# Designing a minibinder against a *Collinsella intestinalis* helix-two turn-helix protein

The surface covered by the binder ran from a flexible-looking N-terminal tail, along a helix bearing small and hydrophobic side chains, to a cluster of arginines. It belonged to an integration host factor-like helix-two turn-helix domain-containing protein from *Collinsella intestinalis*, and the binder was a helical protein of 89 residues.

Target sequence: MSGVLPELTTDQRDAALRKAIEARRERAAAKEAIKAGTVRPAEIIRAPEGPYSKMRLFEFLTACPGIGPTTARKIIVALGVGEGRRLRGLGPRQKSRLAEAVTAIANGEPASSAICRAIES

Starting binder sequence: SFEEELDGQLDPNAEDVRSIFRVTASQIRASKDQVKSNPEEYGPDPFEMLRDFRLVLIDRHLEEFPGVTPDEEAQLNVLFDALIRHLLQ

Predicted complex (target, then binder):
Amino acid sequence: MSGVLPELTTDQRDAALRKAIEARRERAAAKEAIKAGTVRPAEIIRAPEGPYSKMRLFEFLTACPGIGPTTARKIIVALGVGEGRRLRGLGPRQKSRLAEAVTAIANGEPASSAICRAIES
Amino acid sequence: SFEEELDGQLDPNAEDVRSIFRVTASQIRASKDQVKSNPEEYGPDPFEMLRDFRLVLIDRHLEEFPGVTPDEEAQLNVLFDALIRHLLQ
């Protein structure tokens, strides 16, 4: 399917800017909920909604307690997805593997072991 | 131009993806100075604001083009990050 996308009007652009301000606020609150432990990352992964579904994998993972940038990159590489992938862009198998790895790391399993067992096997 | 280099990384036969890239890139460029010059309204980090802005645009465009794949979307996200960094130098 091909198409030519029309240019946005000034009003449409301004509306998109206002919506982006709201989305940023929602995303910041979503990340704080992950860091504070008021939501469970594995539950989010299995059924991502709202700001979580739109979050980049790296952004989501680095908000999880116990997962820093190095571990997040290893997870993304192990999942075999491109940089820039969002949570909503994961298939069901990828979600299941990610949720298991994140849970294992949260429970104290070393990251390399969790990744190998949950994602790479 | 840098935008042309990024456009060149896209599949030349993926007309929907290329259209999304070009329109969204145009809107990022058109909004850059407004975002940079108004930190009271848009916050102190213009990269974050422009990233959120183009995500709103991409979500709107993806509704019009359901054939765009998750890999194509991920590629667009990477290219727009690069474009925004370039424009904010």

All structures and binding changes described here were computed predictions, not experimental observations. Each design was made from the best binder up to that point, called the parent sequence, and compared with it.

## 1. L62→V + E73→Y

All told, the L62→V + E73→Y variant was predicted to bind the target more weakly. Binder E73, in helix 4, had formed salt bridges with target R86 and R88, whereas tyrosine only grazed R86. Binder L62, in helix 3, lost its marginal contact with the same arginines. Removing a negative charge from this positive patch was the likelier cause, although the substitutions were not tested separately. The starting sequence remained the parent.

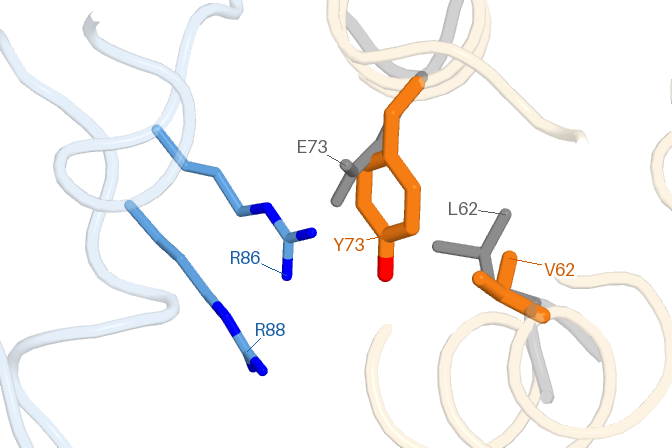
Binder substitutions L62→V and E73→Y beside target R86 and R88, with old side chains in gray, new ones in orange and target residues in blue. Dashes in these pictures mark polar contacts in a single prediction; the text counts only contacts that most of the models share.

## 2. Q27→R + R51→W

Compared with the parent sequence, Q27→R + R51→W was predicted to reduce affinity greatly. In binder helix 2, arginine kept the contact of Q27 with target L8 but lost its hydrogen bond to target E7. In helix 3, tryptophan removed a like-charge approach to target R27 and lay against target R56, whose salt bridge with binder D81 disappeared. These lost polar contacts may have outweighed any relief of repulsion. Neither substitution was kept.

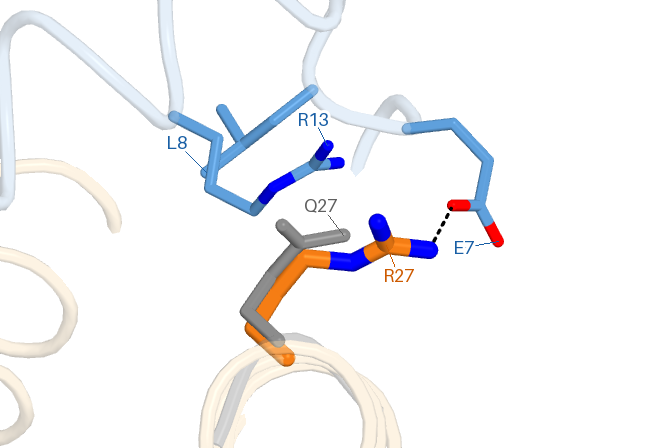
Binder Q27→R with target E7, L8 and R13.

## 3. P70→R + D81→V

For P70→R + D81→V, the computed consequence was a loss of affinity. Both positions lay in binder helix 4. Arginine at 70 hydrogen-bonded to the backbone of target G89 but gave up the proline's contact with target R85. Valine at 81 could not reproduce the salt bridge to target R56, and binder N77 lost its hydrogen bond to target G84. Adding positive charge while removing negative charge probably suited this basic surface poorly, and the design was set aside.

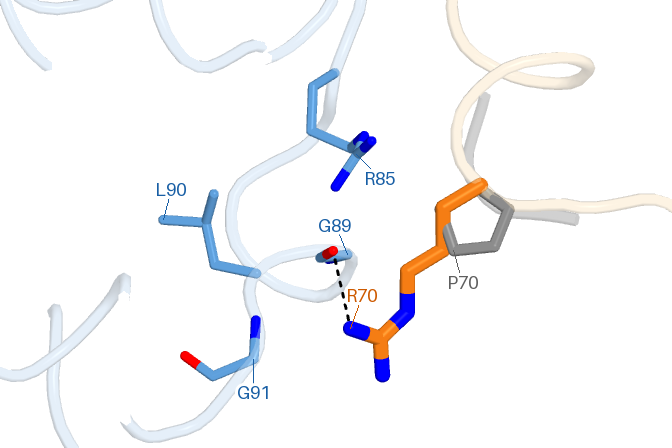
Binder P70→R with target R85, G89, L90 and G91.

## 4. E15→P + Y42→L

The model suggested that E15→P + Y42→L left affinity about where it was. Binder E15, in helix 2, had only brushed target G3, so proline had little contact to lose. Leucine at binder loop position 42 no longer reached target L17, but it still touched I21 and kept the backbone hydrogen bond to target R24. The aromatic ring therefore appeared dispensable in this pairing. The parent sequence was unchanged.

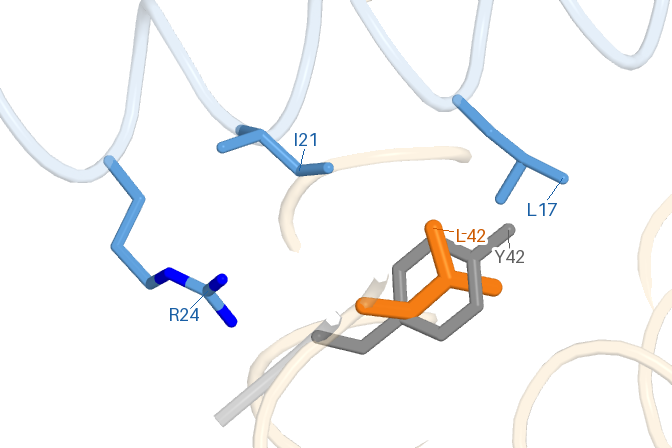
Binder Y42→L with target L17, I21 and R24.

## 5. M49→Q + F65→L

M49→Q + F65→L made the binder a better partner for the target in the prediction. Binder M49, in helix 3, had rested against target L17, A20 and I21. Glutamine exchanged these contacts for hydrogen bonds to target R24 and the L17 backbone, while binder S31 gained contact with L17. Leucine at binder loop position 65 touched target L5, as phenylalanine had. The new hydrogen bonds may have helped, but neither substitution could be credited alone. This design became the parent sequence.

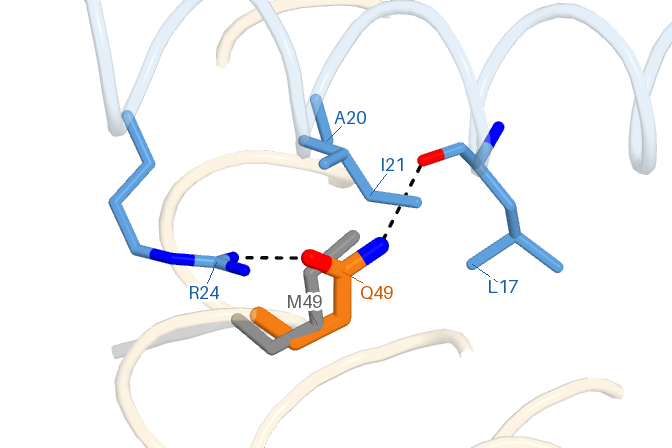
Binder M49→Q with target L17, A20, I21 and R24.

## 6. D59→Y + E73→W

With D59→Y + E73→W, predicted affinity fell sharply, and the binder could no longer be placed reliably on the target. In the parent, binder D59 in helix 3 had formed salt bridges with target K54, R86 and R88, and binder E73 had shared those arginines. Replacing both carboxylates with bulky, neutral rings presumably removed an electrostatic anchor and may also have crowded the site. The design was discarded.

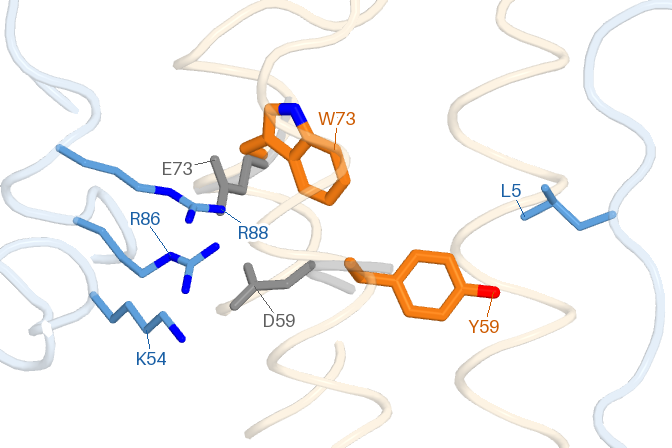
Binder D59→Y and E73→W, laid onto the parent's pose, with target L5, K54, R86 and R88.

## 7. E15→Q + N77→Y

Overall, the E15→Q + N77→Y variant was expected to bind far more weakly. Binder position 15 again lost only glancing contacts with the tail. Binder N77, in helix 4, had hydrogen-bonded through its backbone to target R56 and through its side chain to the target G84 backbone. Tyrosine lost these bonds, instead lying against target R56 and R86 and hydrogen-bonding to R86. Since proline at 15 had been tolerated, the poor fit of a large ring beside this target loop was the more plausible explanation. The parent sequence was retained.

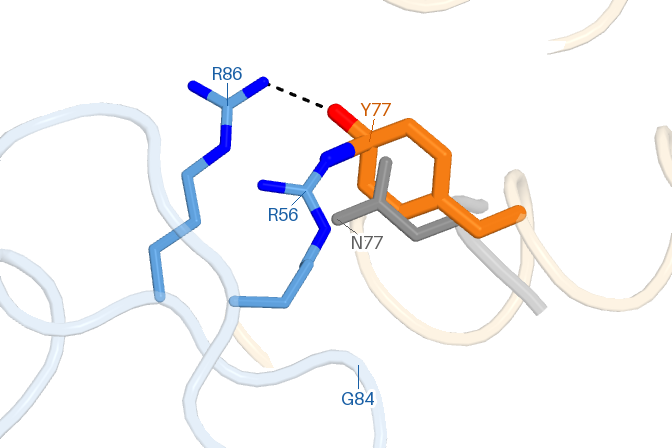
Binder N77→Y with target R56, G84 and R86.

## 8. L55→N + A74→S

Relative to the parent sequence, L55→N + A74→S was predicted to enhance affinity. Serine at 74, in binder helix 4, preserved the alanine's close fit against target G84 and R85 and added hydrogen bonds to their backbone. Nearby, binder V78 gained contact with target E83. Binder L55, in helix 3, had only skimmed target R27 and R86, and asparagine made no lasting contact. Either the added hydrogen bonds or the removal of a poorly used hydrophobic side chain could have contributed. Both substitutions were carried forward.

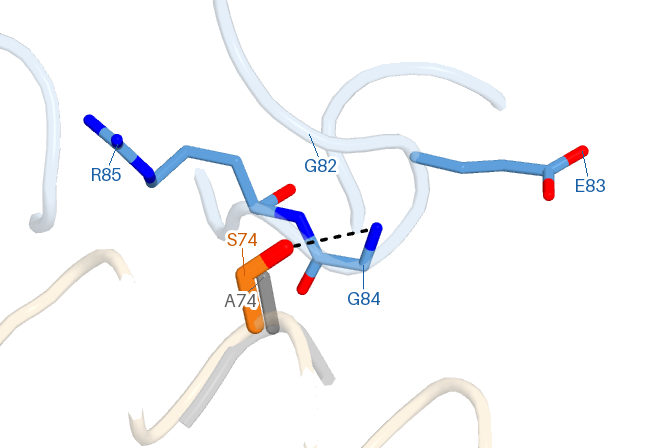
Binder A74→S with target G82, E83, G84 and R85.

## 9. S19→Q + S74→A

S19→Q + S74→A made no appreciable difference to modelled complex formation. Glutamine at 19, in binder helix 2, kept the hydrogen bonds to the backbone of target G3 and L5 and lay against target V4 and L5 instead of G3. Restoring alanine at binder position 74 removed the serine's hydrogen bonds but kept the close fit. Unless glutamine compensated for them, those bonds contributed little, which cautioned against crediting serine alone for the preceding gain. The parent kept both serines.

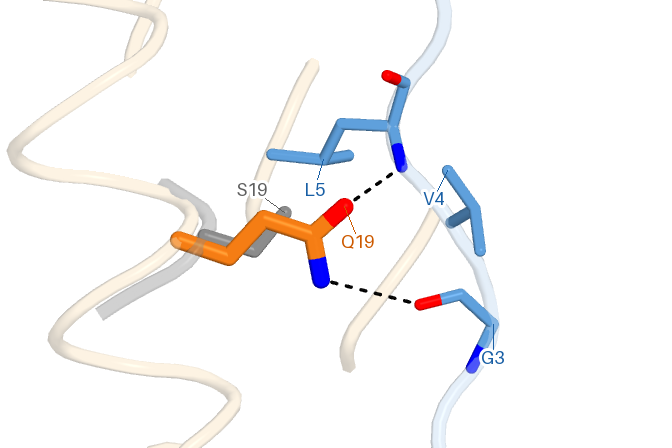
Binder S19→Q with target G3, V4 and L5.

## 10. V23→F + D59→G

According to the model, V23→F + D59→G left affinity lower than before. Phenylalanine in binder helix 2 reached target L8 as well as L5, but binder S19 lost its hydrogen bond to the L5 backbone. Glycine at 59 abolished the salt bridges with target K54, R86 and R88, and glycine also tends to destabilize helices. New hydrogen bonds from binder N55 and N77 to target R86 apparently did not make up the difference. The design was not kept.

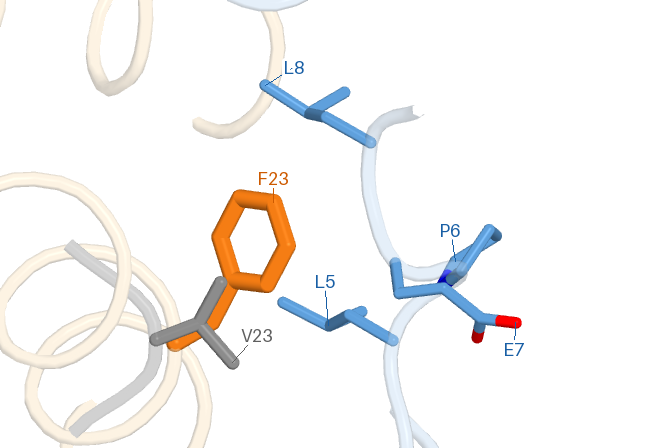
Binder V23→F with target L5, P6, E7 and L8.

## 11. D52→E + D71→M

The binder carrying D52→E + D71→M was predicted to bind much as its parent did. In helix 3, glutamate preserved the salt bridge to target R27 and the contacts with A20 and R24, while its extra length brought it against target A23 and R27. In helix 4, methionine lost the salt bridge to target R85. Either both changes were minor or they offset one another. The parent sequence stood.

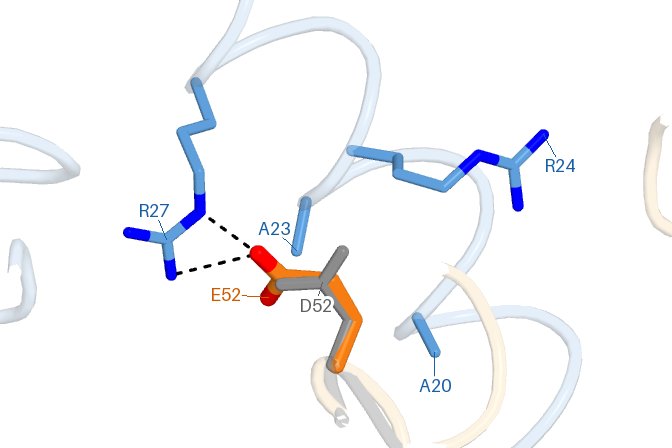
Binder D52→E with target A20, A23, R24 and R27.

## 12. R60→A + E73→N

With R60→A + E73→N, computed affinity dropped steeply, and no dependable binding arrangement emerged. Binder R60, in helix 3, had lain against target L8, and asparagine at 73 lacked the charge that had paired with target R86 and R88. Every design that replaced binder E73 had fared worse, suggesting that its carboxylate mattered. However, the tyrosine variant had suffered less, so charge loss alone did not explain the size of this drop. Both substitutions were rejected.

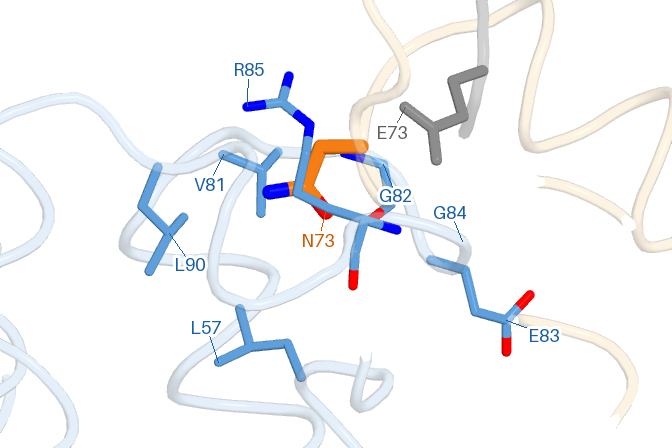
Binder E73→N, laid onto the parent's pose, with the target segment V81 to R85 and nearby L57 and L90.

## 13. D52→A + V56→A

On balance, the D52→A + V56→A variant was predicted to bind more weakly. Both substitutions shortened side chains in binder helix 3, facing the target helix. Alanine at 52 still touched target A20 and R24 but lost the salt bridge to R27. Alanine at 56 no longer reached target A16, K19 and A20. The target's alanines offered little bulk of their own, so the binder probably needed to supply it. The parent sequence was kept.

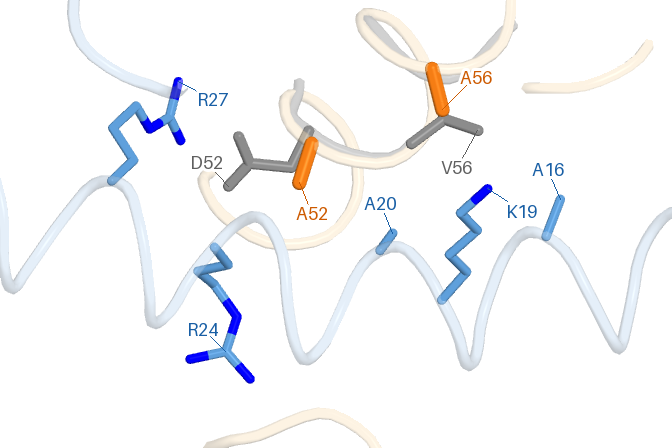
Binder D52→A and V56→A with target A16, K19, A20, R24 and R27.

## 14. S19→Q + R60→Q

Measured against the parent's prediction, S19→Q + R60→Q roughly preserved affinity. Binder Q19 again maintained the hydrogen bonds to the backbone of the target tail, while Q60 lost the contact with target L8. Arginine at binder position 60 thus seemed unnecessary. This pointed toward E73→N as a cause of the loss in design 12, although alanine at 60 might have behaved differently from glutamine. Neither substitution was adopted.

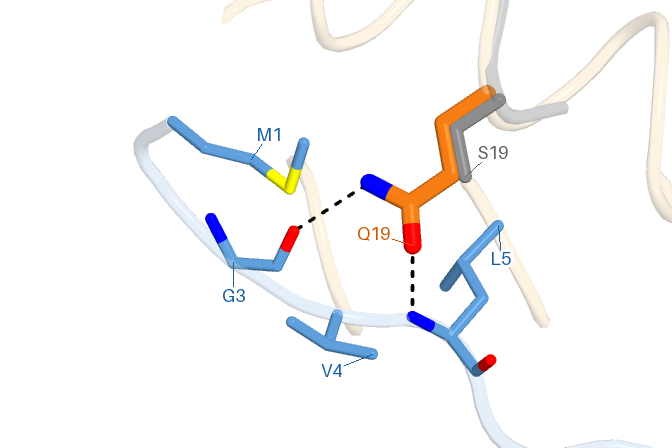
Binder S19→Q with target M1, G3, V4 and L5.

## 15. E41→V + Q49→L

For E41→V + Q49→L, the computed result was a gain in affinity. Leucine at binder position 49 gave up the glutamine's hydrogen bonds and settled against target A20 and I21, while binder D52 gained contact with target A23. Valine at binder loop position 41 remained at the fringe of target I21, as glutamate had been. A less polar environment around I21 may have been favorable, and hydrogen bonding at 49 was evidently not required. The pair entered the parent sequence together.

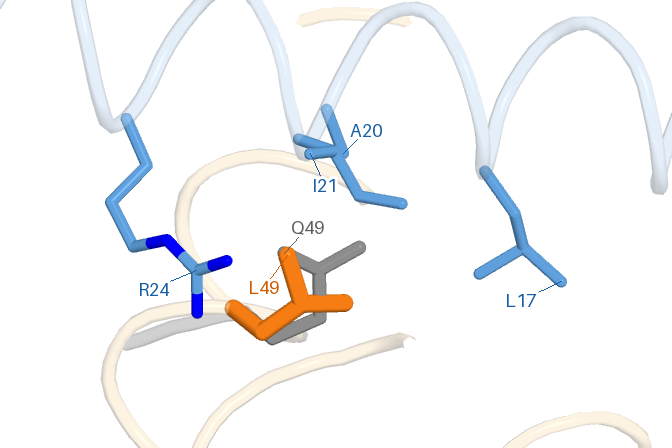
Binder Q49→L with target L17, A20, I21 and R24.

## 16. E48→D + L65→F

The model indicated that E48→D + L65→F left affinity essentially unchanged. Aspartate in binder helix 3 retained the salt bridge to target R27. Phenylalanine, the original residue at binder position 65, touched target G3 as well as L5, while binder N77 lost its contacts with target R56. Both substitutions conserved the local chemistry, consistent with their small combined effect. The parent sequence was not replaced.

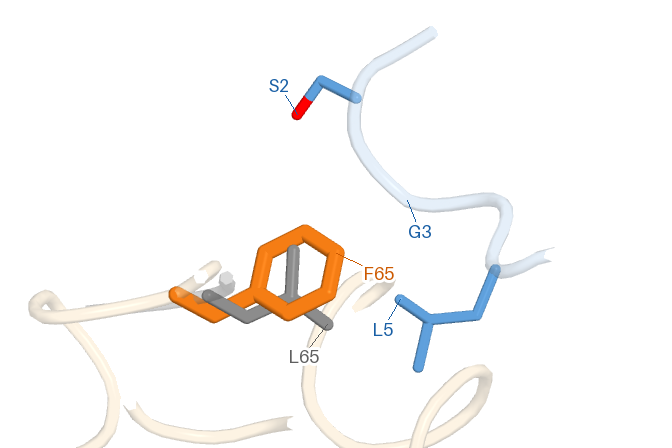
Binder L65→F with target S2, G3 and L5.

## What the target wanted from a binder

The best binder was design 15, which differed from the start by E41→V + M49→L + L55→N + F65→L + A74→S. It was predicted to bind far better than the starting design, and its interface was modelled with confidence.

Final binder sequence: SFEEELDGQLDPNAEDVRSIFRVTASQIRASKDQVKSNPEVYGPDPFELLRDFRNVLIDRHLEELPGVTPDEESQLNVLFDALIRHLLQ

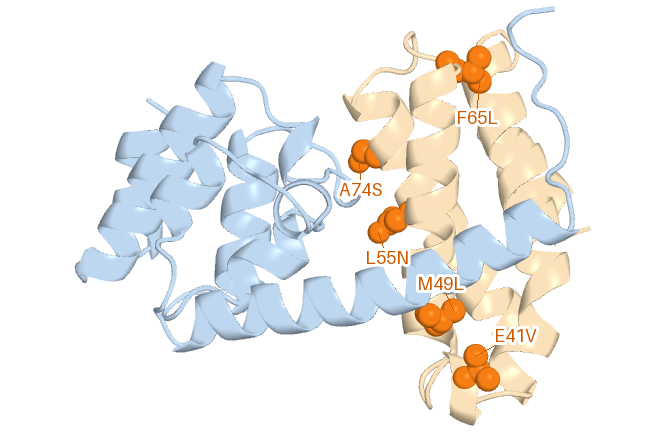
The final complex, with the target in pale blue, the binder in pale orange and side chains that differ from the start as orange spheres.

The predictions favored acidic side chains opposite the target's arginines, above all binder D59 and E73 against target R86 and R88. Binder D81 paired with target R56, and either aspartate or glutamate served at binder positions 48 and 52 against target R27. Beside target G84 and R85, the favored residues were compact: asparagine at binder position 77 and serine or alanine at 74.

Along the target helix, the predictions favored hydrophobic coverage of A16, L17, A20 and I21 by binder Y42, L49, F53 and V56. In the tail, target L5 was met by binder I20, V23 and either leucine or phenylalanine at 65, while serine or glutamine at 19 hydrogen-bonded to the target backbone.

The changes to avoid, as inferred from paired substitutions, were neutralizing binder positions 59, 73 or 81, placing a large ring at 77, and trimming 52 and 56 to alanine. The combination Q27→R + R51→W was also strongly disfavored. New contacts alone were a poor guide, since several designs gained them while losing salt bridges or backbone hydrogen bonds and were predicted to bind more weakly.